# A helical minibinder against a DUF1801 domain-containing protein

The starting design is an 82-residue helical minibinder that rests mainly on its second and third helices. Its target is a DUF1801 domain-containing protein from Mycoplasmatota.

Target sequence: MSVIEPVVTKKHAAGTTPWRYPHHFPGKDHMMEKPTTLSAFAETLSEQGKAYFAELQALLHEADPDVCGTLFVHQPYYYSPRYETVKFHQRPSVMLTFFKDHVNVFAPGNIKYEPLLSDYRFTAKHTMQIDFDQPLHKELLVSLFKDSLHPKAA

Starting binder sequence: MSLFEDYRKFFKSPQARELMEVFLDYLDFFVETLPDITEEDFRDDFDDIIEMEGFSFPDEEYEELFRYAWRVFRRYLREYRR

The predicted pose of the binder on its target:
């Protein structure tokens, strides 16, 4: 018997919206609100994750002082404001995904810099993986972020 | 993979086809960074793509699109892990 549903007998007010999949159903077990801002996202991280997140964001700002940050597909997503009219899937961007013991960096510049960042792990699809016991190679990461946020036109 | 091109047989509207093309661009991201994503969380991300890319669908068409996207992701993930 879930205490979230107040019980068996009481009716609820009529649902009036035609929306087909309520995003935030109150009263369900283990219903946790996903963060909607980068600040709220940071609060979900371990202390190590928070430290890496803060440093990576600082490097993104160093790469572009005007960089925009938001959540897309519920993950930190960064782009130059000059691409704000480009659809998200085509926009030059950097995305970060945090795990218990590492952070994934999804960025177009990964391919060019992989040989220079060989102490980091890279997946077969060129996602960079930085373990939380590794130092950040700040100068190289700033260059990688510059190339990722401002790719040379094809 | 034939799944990348078969969506045109199932979805005739231009918006549905465009959404599928956009979604297929994200498959590498999902398998590389969210391989253990739950169906519920995947639906939330799928909804986010729809909202942020500016799509809108009637309920029945939305559910067909979601079911197809989830099936394609799960198949692509199995191929990736192979």

Binder helix 2 lies across the target's strands. Its Phe29 packs against target Val73, Met95 and Phe106, and its Asp28 forms a salt bridge with target Lys125. Helix 3 runs from target Lys34 to the region around His89, with binder Ile49 and Met52 resting on target Phe72 along the way. Helix 4 reaches target Arg20 and Lys125.

All structures and binding effects here are computed by a model rather than measured. Each step makes one substitution in the parent, meaning the best design so far, and is judged against it.

## Contacts along the binder's helices

Step 1 changes valine 22 to isoleucine in helix 2, where the valine packs against target His89. The binder bearing this substitution is predicted to perform about like the parent, which is retained. Ile22 still meets His89, but the pose shifts: binder Tyr26 loses its hydrogen bond to the His89 backbone, and binder Glu53 no longer packs on target Lys87. The extra carbon seems to fit without adding anything useful.

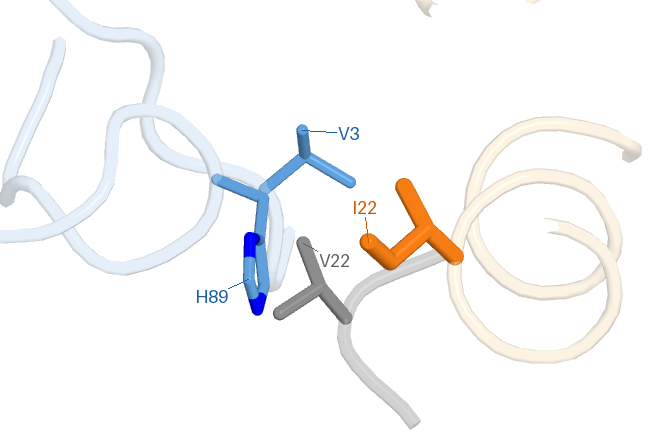
Valine 22 to isoleucine near target Val3 and His89, with the old side chain in gray, the new one in orange and target residues in blue. Here and below, any dashes link polar atoms that lie close in one sampled model; the text follows the consensus of the predictions, so the two can differ.

Step 2 changes glutamate 32 to glutamine. This helix 2 glutamate hydrogen-bonds to target Thr123 and packs against it and Lys125. In the variant, predicted recognition of the target is far poorer, and no reliable pose emerges. Glutamine has nearly the same shape but no charge, which suggests that a carboxylate matters beside the threonine hydroxyl and the positive lysine.

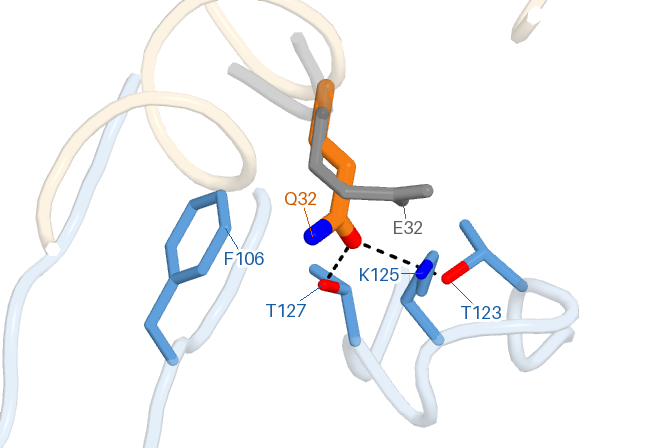
Glutamate 32 to glutamine, with target Phe106, Thr123, Lys125 and Thr127.

Step 3 changes aspartate 44 to lysine, at a helix 3 position that forms a salt bridge with target Lys34. On the computed evidence, this seems to hurt binding. The model cannot place the variant with confidence. Reversing the charge probably turns an attraction to Lys34 into a repulsion.

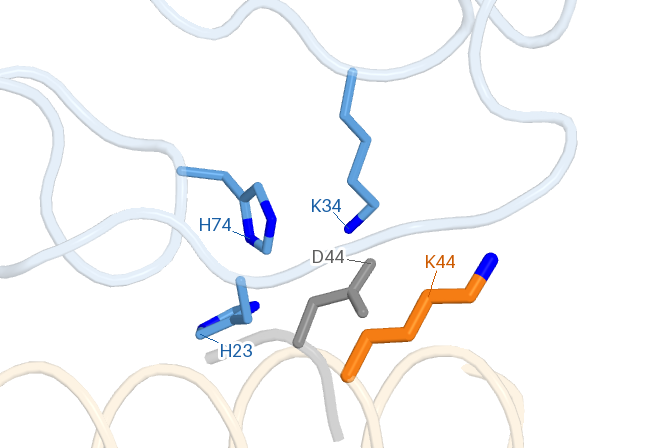
Aspartate 44 to lysine, with target His23, Lys34 and His74.

Step 4 changes tyrosine 76 to phenylalanine in helix 4, where the tyrosine only grazes target Lys125. The variant shows greatly reduced predicted binding and has no dependable pose. Only a hydroxyl is removed. It may offer the lysine a polar partner, but so faint a contact does not explain so large a loss.

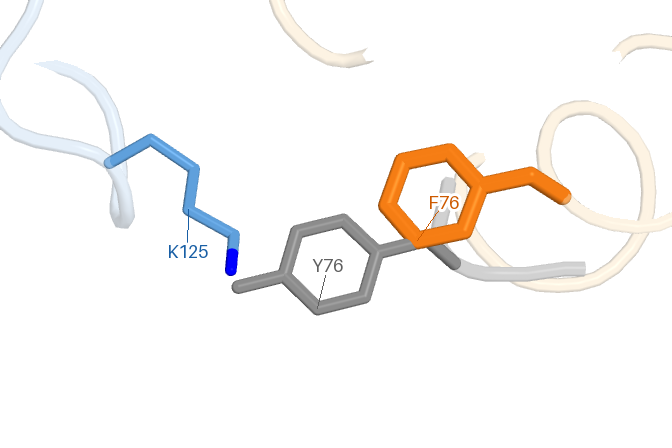
Tyrosine 76 to phenylalanine, with target Lys125.

## Around target His89 and Arg20

Step 5 changes glutamate 53 to leucine. This helix 3 glutamate packs against target Lys87, Phe88 and His89. It hydrogen-bonds to the backbone of Phe88 and His89 and to the histidine side chain, while its own backbone bonds to Lys87. As a variant of the parent, the leucine design is expected to be a much weaker binder. Its placement is uncertain. A hydrocarbon side chain cannot make hydrogen bonds, so it would probably leave these polar target groups without a partner.

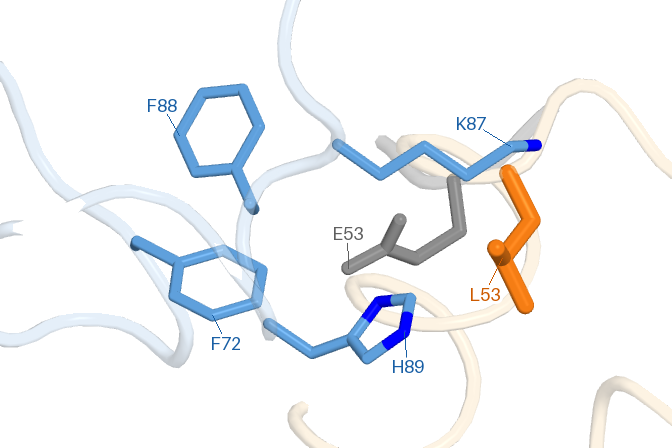
Glutamate 53 to leucine, with the variant laid onto the earlier design's pose beside target Phe72, Lys87, Phe88 and His89.

Step 6 changes glutamate 53 to tyrosine, replacing the same contacts with target Lys87, Phe88 and His89. The binder bearing tyrosine falls far below the parent in the prediction, again without a trustworthy pose. Tyrosine can hydrogen-bond, but its hydroxyl sits at the end of a large, rigid ring that is probably ill suited to reaching the nearby target backbone.

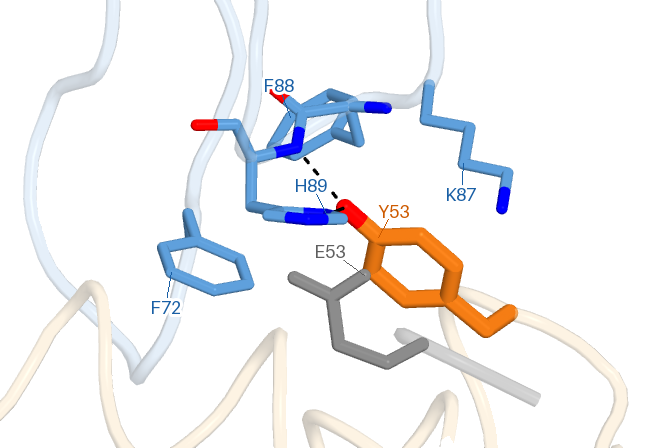
Glutamate 53 to tyrosine, with target Phe72, Lys87, Phe88 and His89.

Step 7 changes tyrosine 26 to arginine. The helix 2 tyrosine packs against target Phe72 and His89 and hydrogen-bonds to the His89 backbone. In the variant, modelled recognition of the target is poorer. Arg26 only brushes target Phe72, Tyr77, His89, Ser93 and Met95. As the pose shifts, binder Glu18 comes to rest on target Lys87 and His89, while binder Glu53 loses its packing on Lys87. A flexible, charged chain apparently fills this aromatic corner less well than a ring.

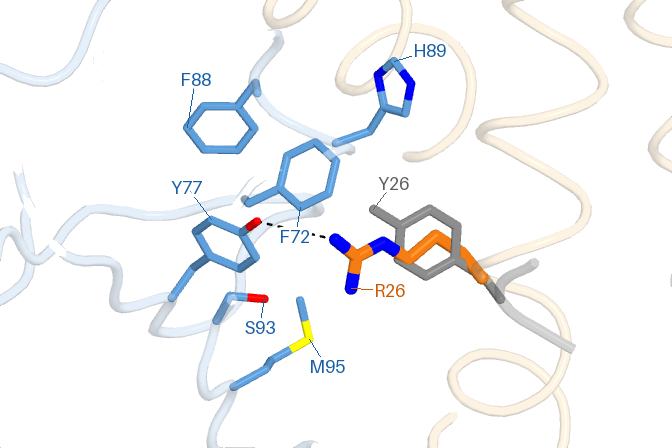
Tyrosine 26 to arginine, with target Phe72, Tyr77, Phe88, His89, Ser93 and Met95.

Step 8 changes tyrosine 62 to phenylalanine in helix 4, where the tyrosine packs against target Arg20. This seems to hurt predicted binding badly, and the model settles on no clear pose. Phenylalanine keeps the ring, so the packing contact alone does not account for the result. The hydroxyl may suit the polar surroundings or support the binder's own fold.

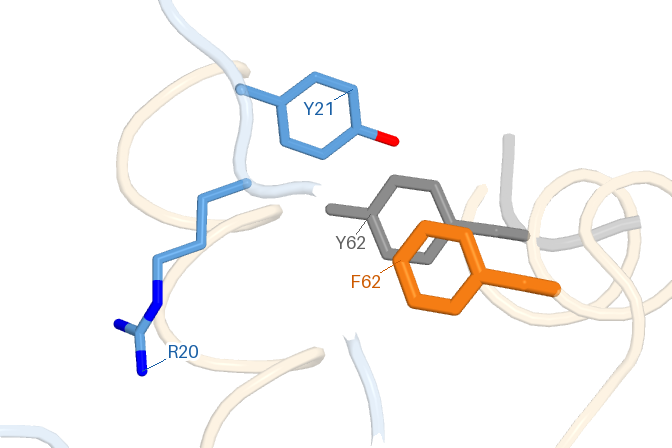
Tyrosine 62 to phenylalanine, with target Arg20 and Tyr21.

Step 9 changes glutamate 53 to asparagine, again at the residue that engages target Lys87, Phe88 and His89. The variant shows improved predicted binding and becomes the parent. Asn53 packs against His89 and hydrogen-bonds to both its backbone and its side chain. The pose shifts, and binder Tyr26 gives up its bond to that backbone. A compact amide, able both to donate and to accept hydrogen bonds, appears to serve well here without a charge, although the narrower contacts do not by themselves explain the gain.

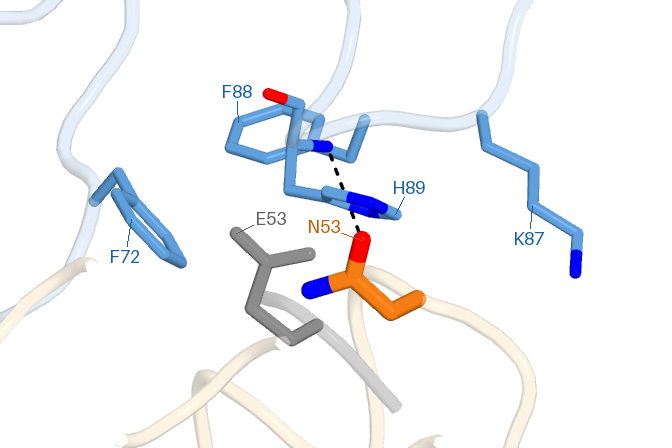
Glutamate 53 to asparagine, with target Phe72, Lys87, Phe88 and His89.

Step 10 changes asparagine 53 to glycine, removing the side chain that bonds to and packs on target His89. This variant of the new parent is predicted to be a weaker binder, so asparagine stays. Gly53 makes only glancing contact with target Phe88, and a shift brings binder Val22 and Tyr26 against that ring. The new packing probably cannot replace the lost hydrogen bonds, and glycine may also loosen the helix.

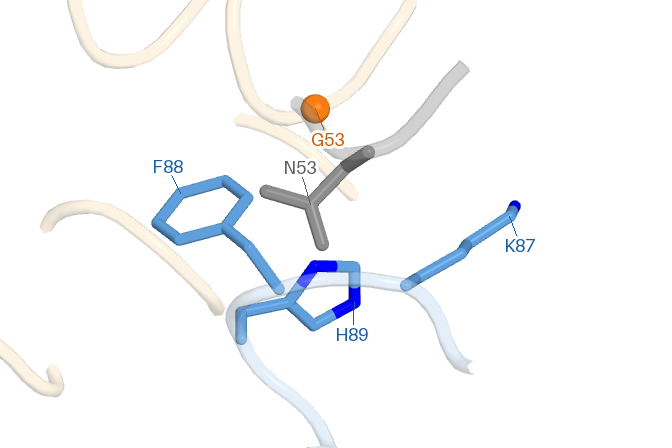
Asparagine 53 to glycine, with target Lys87, Phe88 and His89.

## Target lysines 87 and 34

Step 11 changes glutamate 18 to arginine. In the current parent, this helix 2 glutamate forms a salt bridge with target Lys87. The binder bearing arginine is computed to underperform the parent by a wide margin. Arg18 finds no lasting contact with the target, and in the shifted pose binder Asn53 packs on Lys87. The likely cause is that an ion pair is replaced by like charges that keep apart.

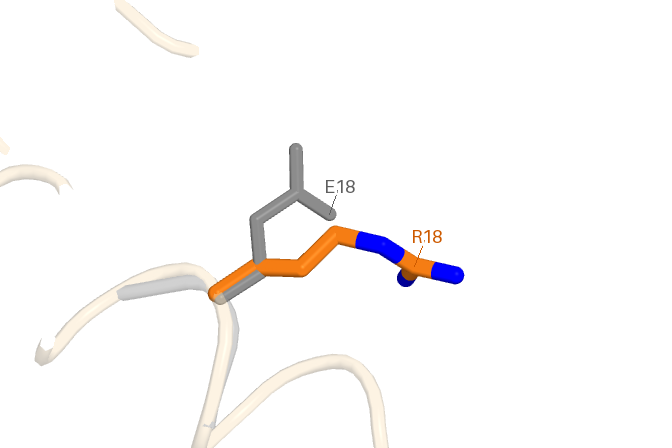
Glutamate 18 to arginine, with the old binder laid onto the new pose and no target residue close enough to be drawn.

Step 12 changes aspartate 41 to glutamate in helix 3, where the aspartate forms a salt bridge with target Lys34. In the variant, predicted recognition is poorer. The pose moves, and Glu41 is left hardly in contact with the lysine. The charge is unchanged, so the extra methylene probably puts the carboxylate in a less useful place.

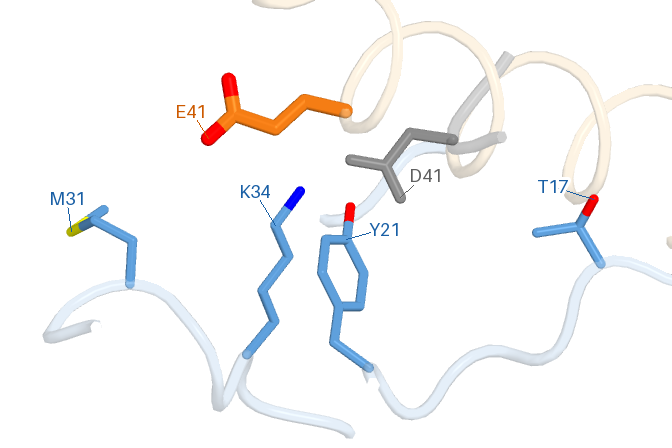
Aspartate 41 to glutamate, with target Thr17, Tyr21, Met31 and Lys34.

## The face of the target's strands

Step 13 changes glutamate 32 to arginine. In this parent, the glutamate hydrogen-bonds to target Thr123 and Thr127 and packs against Lys125. The substitution seems to hurt modelled binding severely, leaving no credible pose. Arginine is bulkier and brings a positive charge next to Lys125. Together with the glutamine result, this points to a preference for an acid.

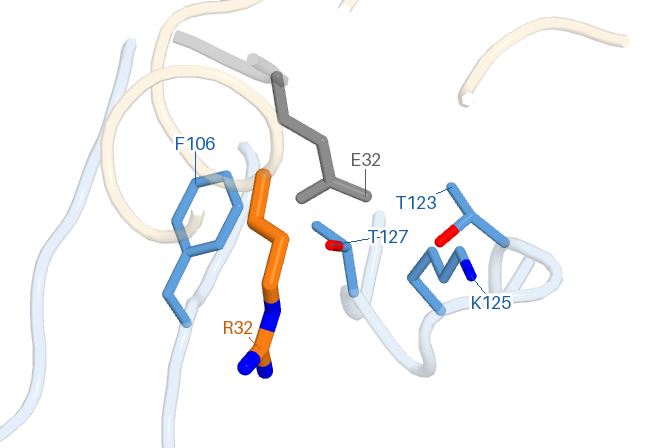
Glutamate 32 to arginine, with target Phe106, Thr123, Lys125 and Thr127.

Step 14 changes threonine 33 to asparagine in helix 2, where the threonine packs against target Thr97. The variant shows greatly improved predicted binding and becomes the parent, carrying Asn53 with it. Asn33 keeps the packing on Thr97 and adds a hydrogen bond to target Asn104. The pose adjusts so that binder Glu32 also bonds to Asn104 through its own backbone, and gains a bond to the backbone of target Lys125. The amide seems to reach a partner that threonine does not, seating this end of the helix more firmly on the strands.

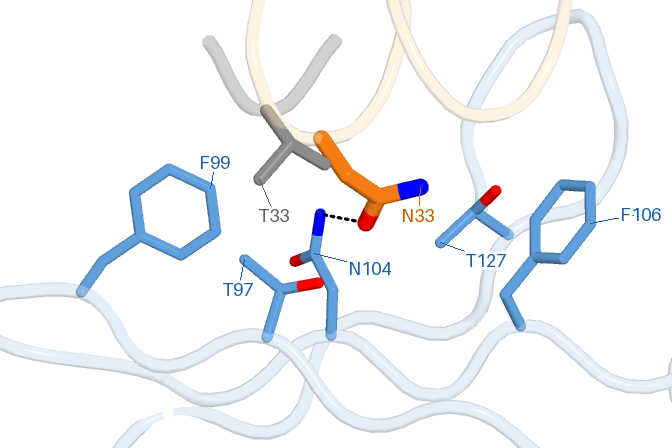
Threonine 33 to asparagine, with target Thr97, Phe99, Asn104, Phe106 and Thr127.

Step 15 changes leucine 34 to phenylalanine in the loop after helix 2, where the leucine lightly touches target Gln75 and Thr97. As a variant of the parent, this design is expected to be a far weaker binder. Phe34 packs on Gln75, and the shifted pose lets binder Phe29 pack on target Thr97 and binder Asn33 hydrogen-bond to it. However, the backbone of binder Glu32 loses its bond to target Asn104. The larger ring may push the helix end out of its favored position, a cost that the added contacts do not repay.

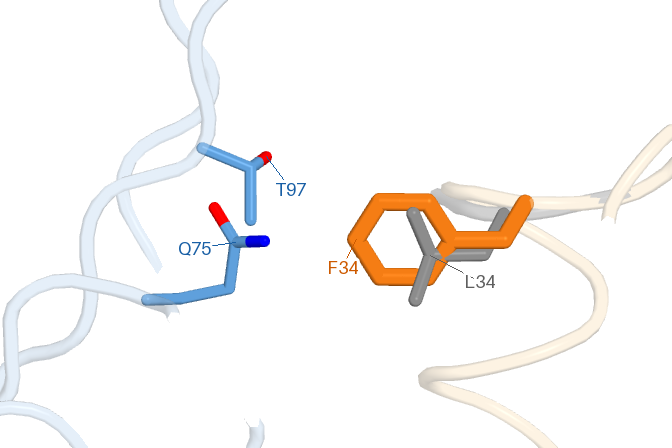
Leucine 34 to phenylalanine, with the old binder laid onto the new pose beside target Gln75 and Thr97.

## Target His89 and the Thr123 strand

Step 16 changes asparagine 53 to glutamate, restoring the starting residue where the asparagine hydrogen-bonds to the backbone and side chain of target His89. The binder bearing glutamate is predicted to perform about like the parent, and asparagine is kept. Glu53 again bonds to target Lys87, Phe88 and His89, and with a shift in pose binder Tyr26 regains its bond to the His89 backbone. The earlier advantage of asparagine evidently depends on context: with Asn33 present, either polar residue seems to satisfy this site.

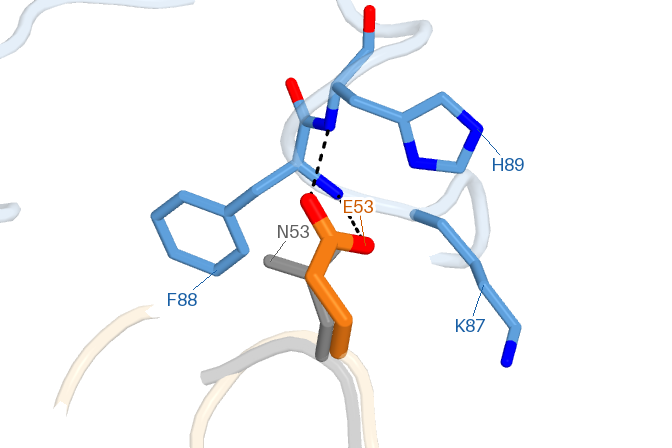
Asparagine 53 to glutamate, with target Lys87, Phe88 and His89.

Step 17 changes glutamate 32 to aspartate. The glutamate now hydrogen-bonds to target Thr123, Thr127 and the Lys125 backbone, packs on Thr123 and Lys125, and bonds through its own backbone to Asn104. In the variant, predicted recognition is intact, and the parent stays as it is. Asp32 keeps these contacts except the bond to the Lys125 backbone, and also packs on Thr127. As the pose adjusts, binder Asn33 bonds to target Thr97 and binder Tyr80 packs on Lys125. Charge appears to matter more than length here, unlike at binder position 41.

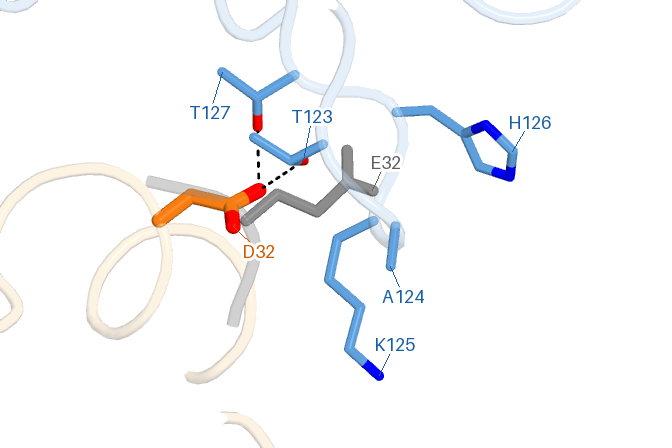
Glutamate 32 to aspartate, with target Thr123, Ala124, Lys125, His126 and Thr127.

Step 18 changes valine 22 to isoleucine, this time in the parent carrying Asn33 and Asn53, where the valine still packs on target His89. Here the substitution seems to hurt predicted binding and is not kept. Ile22 maintains the packing, but the pose shifts and binder Asn53 loses its bond to the His89 backbone. In both backgrounds, isoleucine costs a neighbor its bond to that backbone. The loss may matter more now because asparagine has fewer other attachments than glutamate.

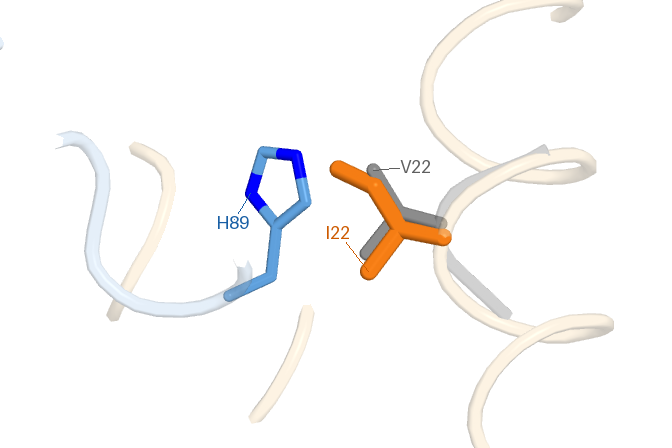
Valine 22 to isoleucine, with the old binder laid onto the new pose beside target His89.

## The best design and what the target favors

The best design carries two substitutions, threonine 33 to asparagine and glutamate 53 to asparagine. It is predicted to bind far better than the starting design, and its interface is modelled with confidence.

Best binder sequence: MSLFEDYRKFFKSPQARELMEVFLDYLDFFVENLPDITEEDFRDDFDDIIEMNGFSFPDEEYEELFRYAWRVFRRYLREYRR

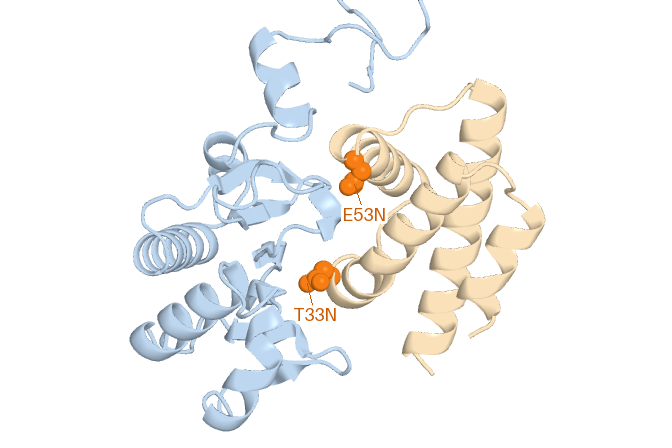
The whole final complex, with the target in pale blue, the binder in pale orange and the side chains that differ from the start as orange spheres.

The predictions favor a hydrophobic center surrounded by well-placed polar groups. In the center, binder Tyr26, Ile49 and Met52 pack on target Phe72, and binder Phe29 lies on target Gln75, Met95 and Phe106. Of these binder residues only Tyr26 is tested, and its ring is preferred to arginine.

On the strands, the predictions favor asparagine at binder position 33, bonding to target Asn104, and either acid at position 32, facing target Thr123, Lys125 and Thr127. Target His89 is best served by asparagine or glutamate at binder position 53, with valine at 22. The target's lysines call for acidic partners on the binder: Glu18 for Lys87, Asp41 and Asp44 for Lys34, and the untested Asp28 for Lys125. Binder tyrosines 62 and 76 are both preferred to phenylalanine. Tyr76 hydrogen-bonds to target Lys125 in the best design, while the role of Tyr62 remains unclear.

The changes that the predictions disfavor are positive charges facing the target's lysines, loss of the acid at binder position 32, and leucine, tyrosine or glycine at 53. Added size also warrants care at binder positions 22, 34 and 41, where even a chemically similar residue can shift the pose and cost a polar contact.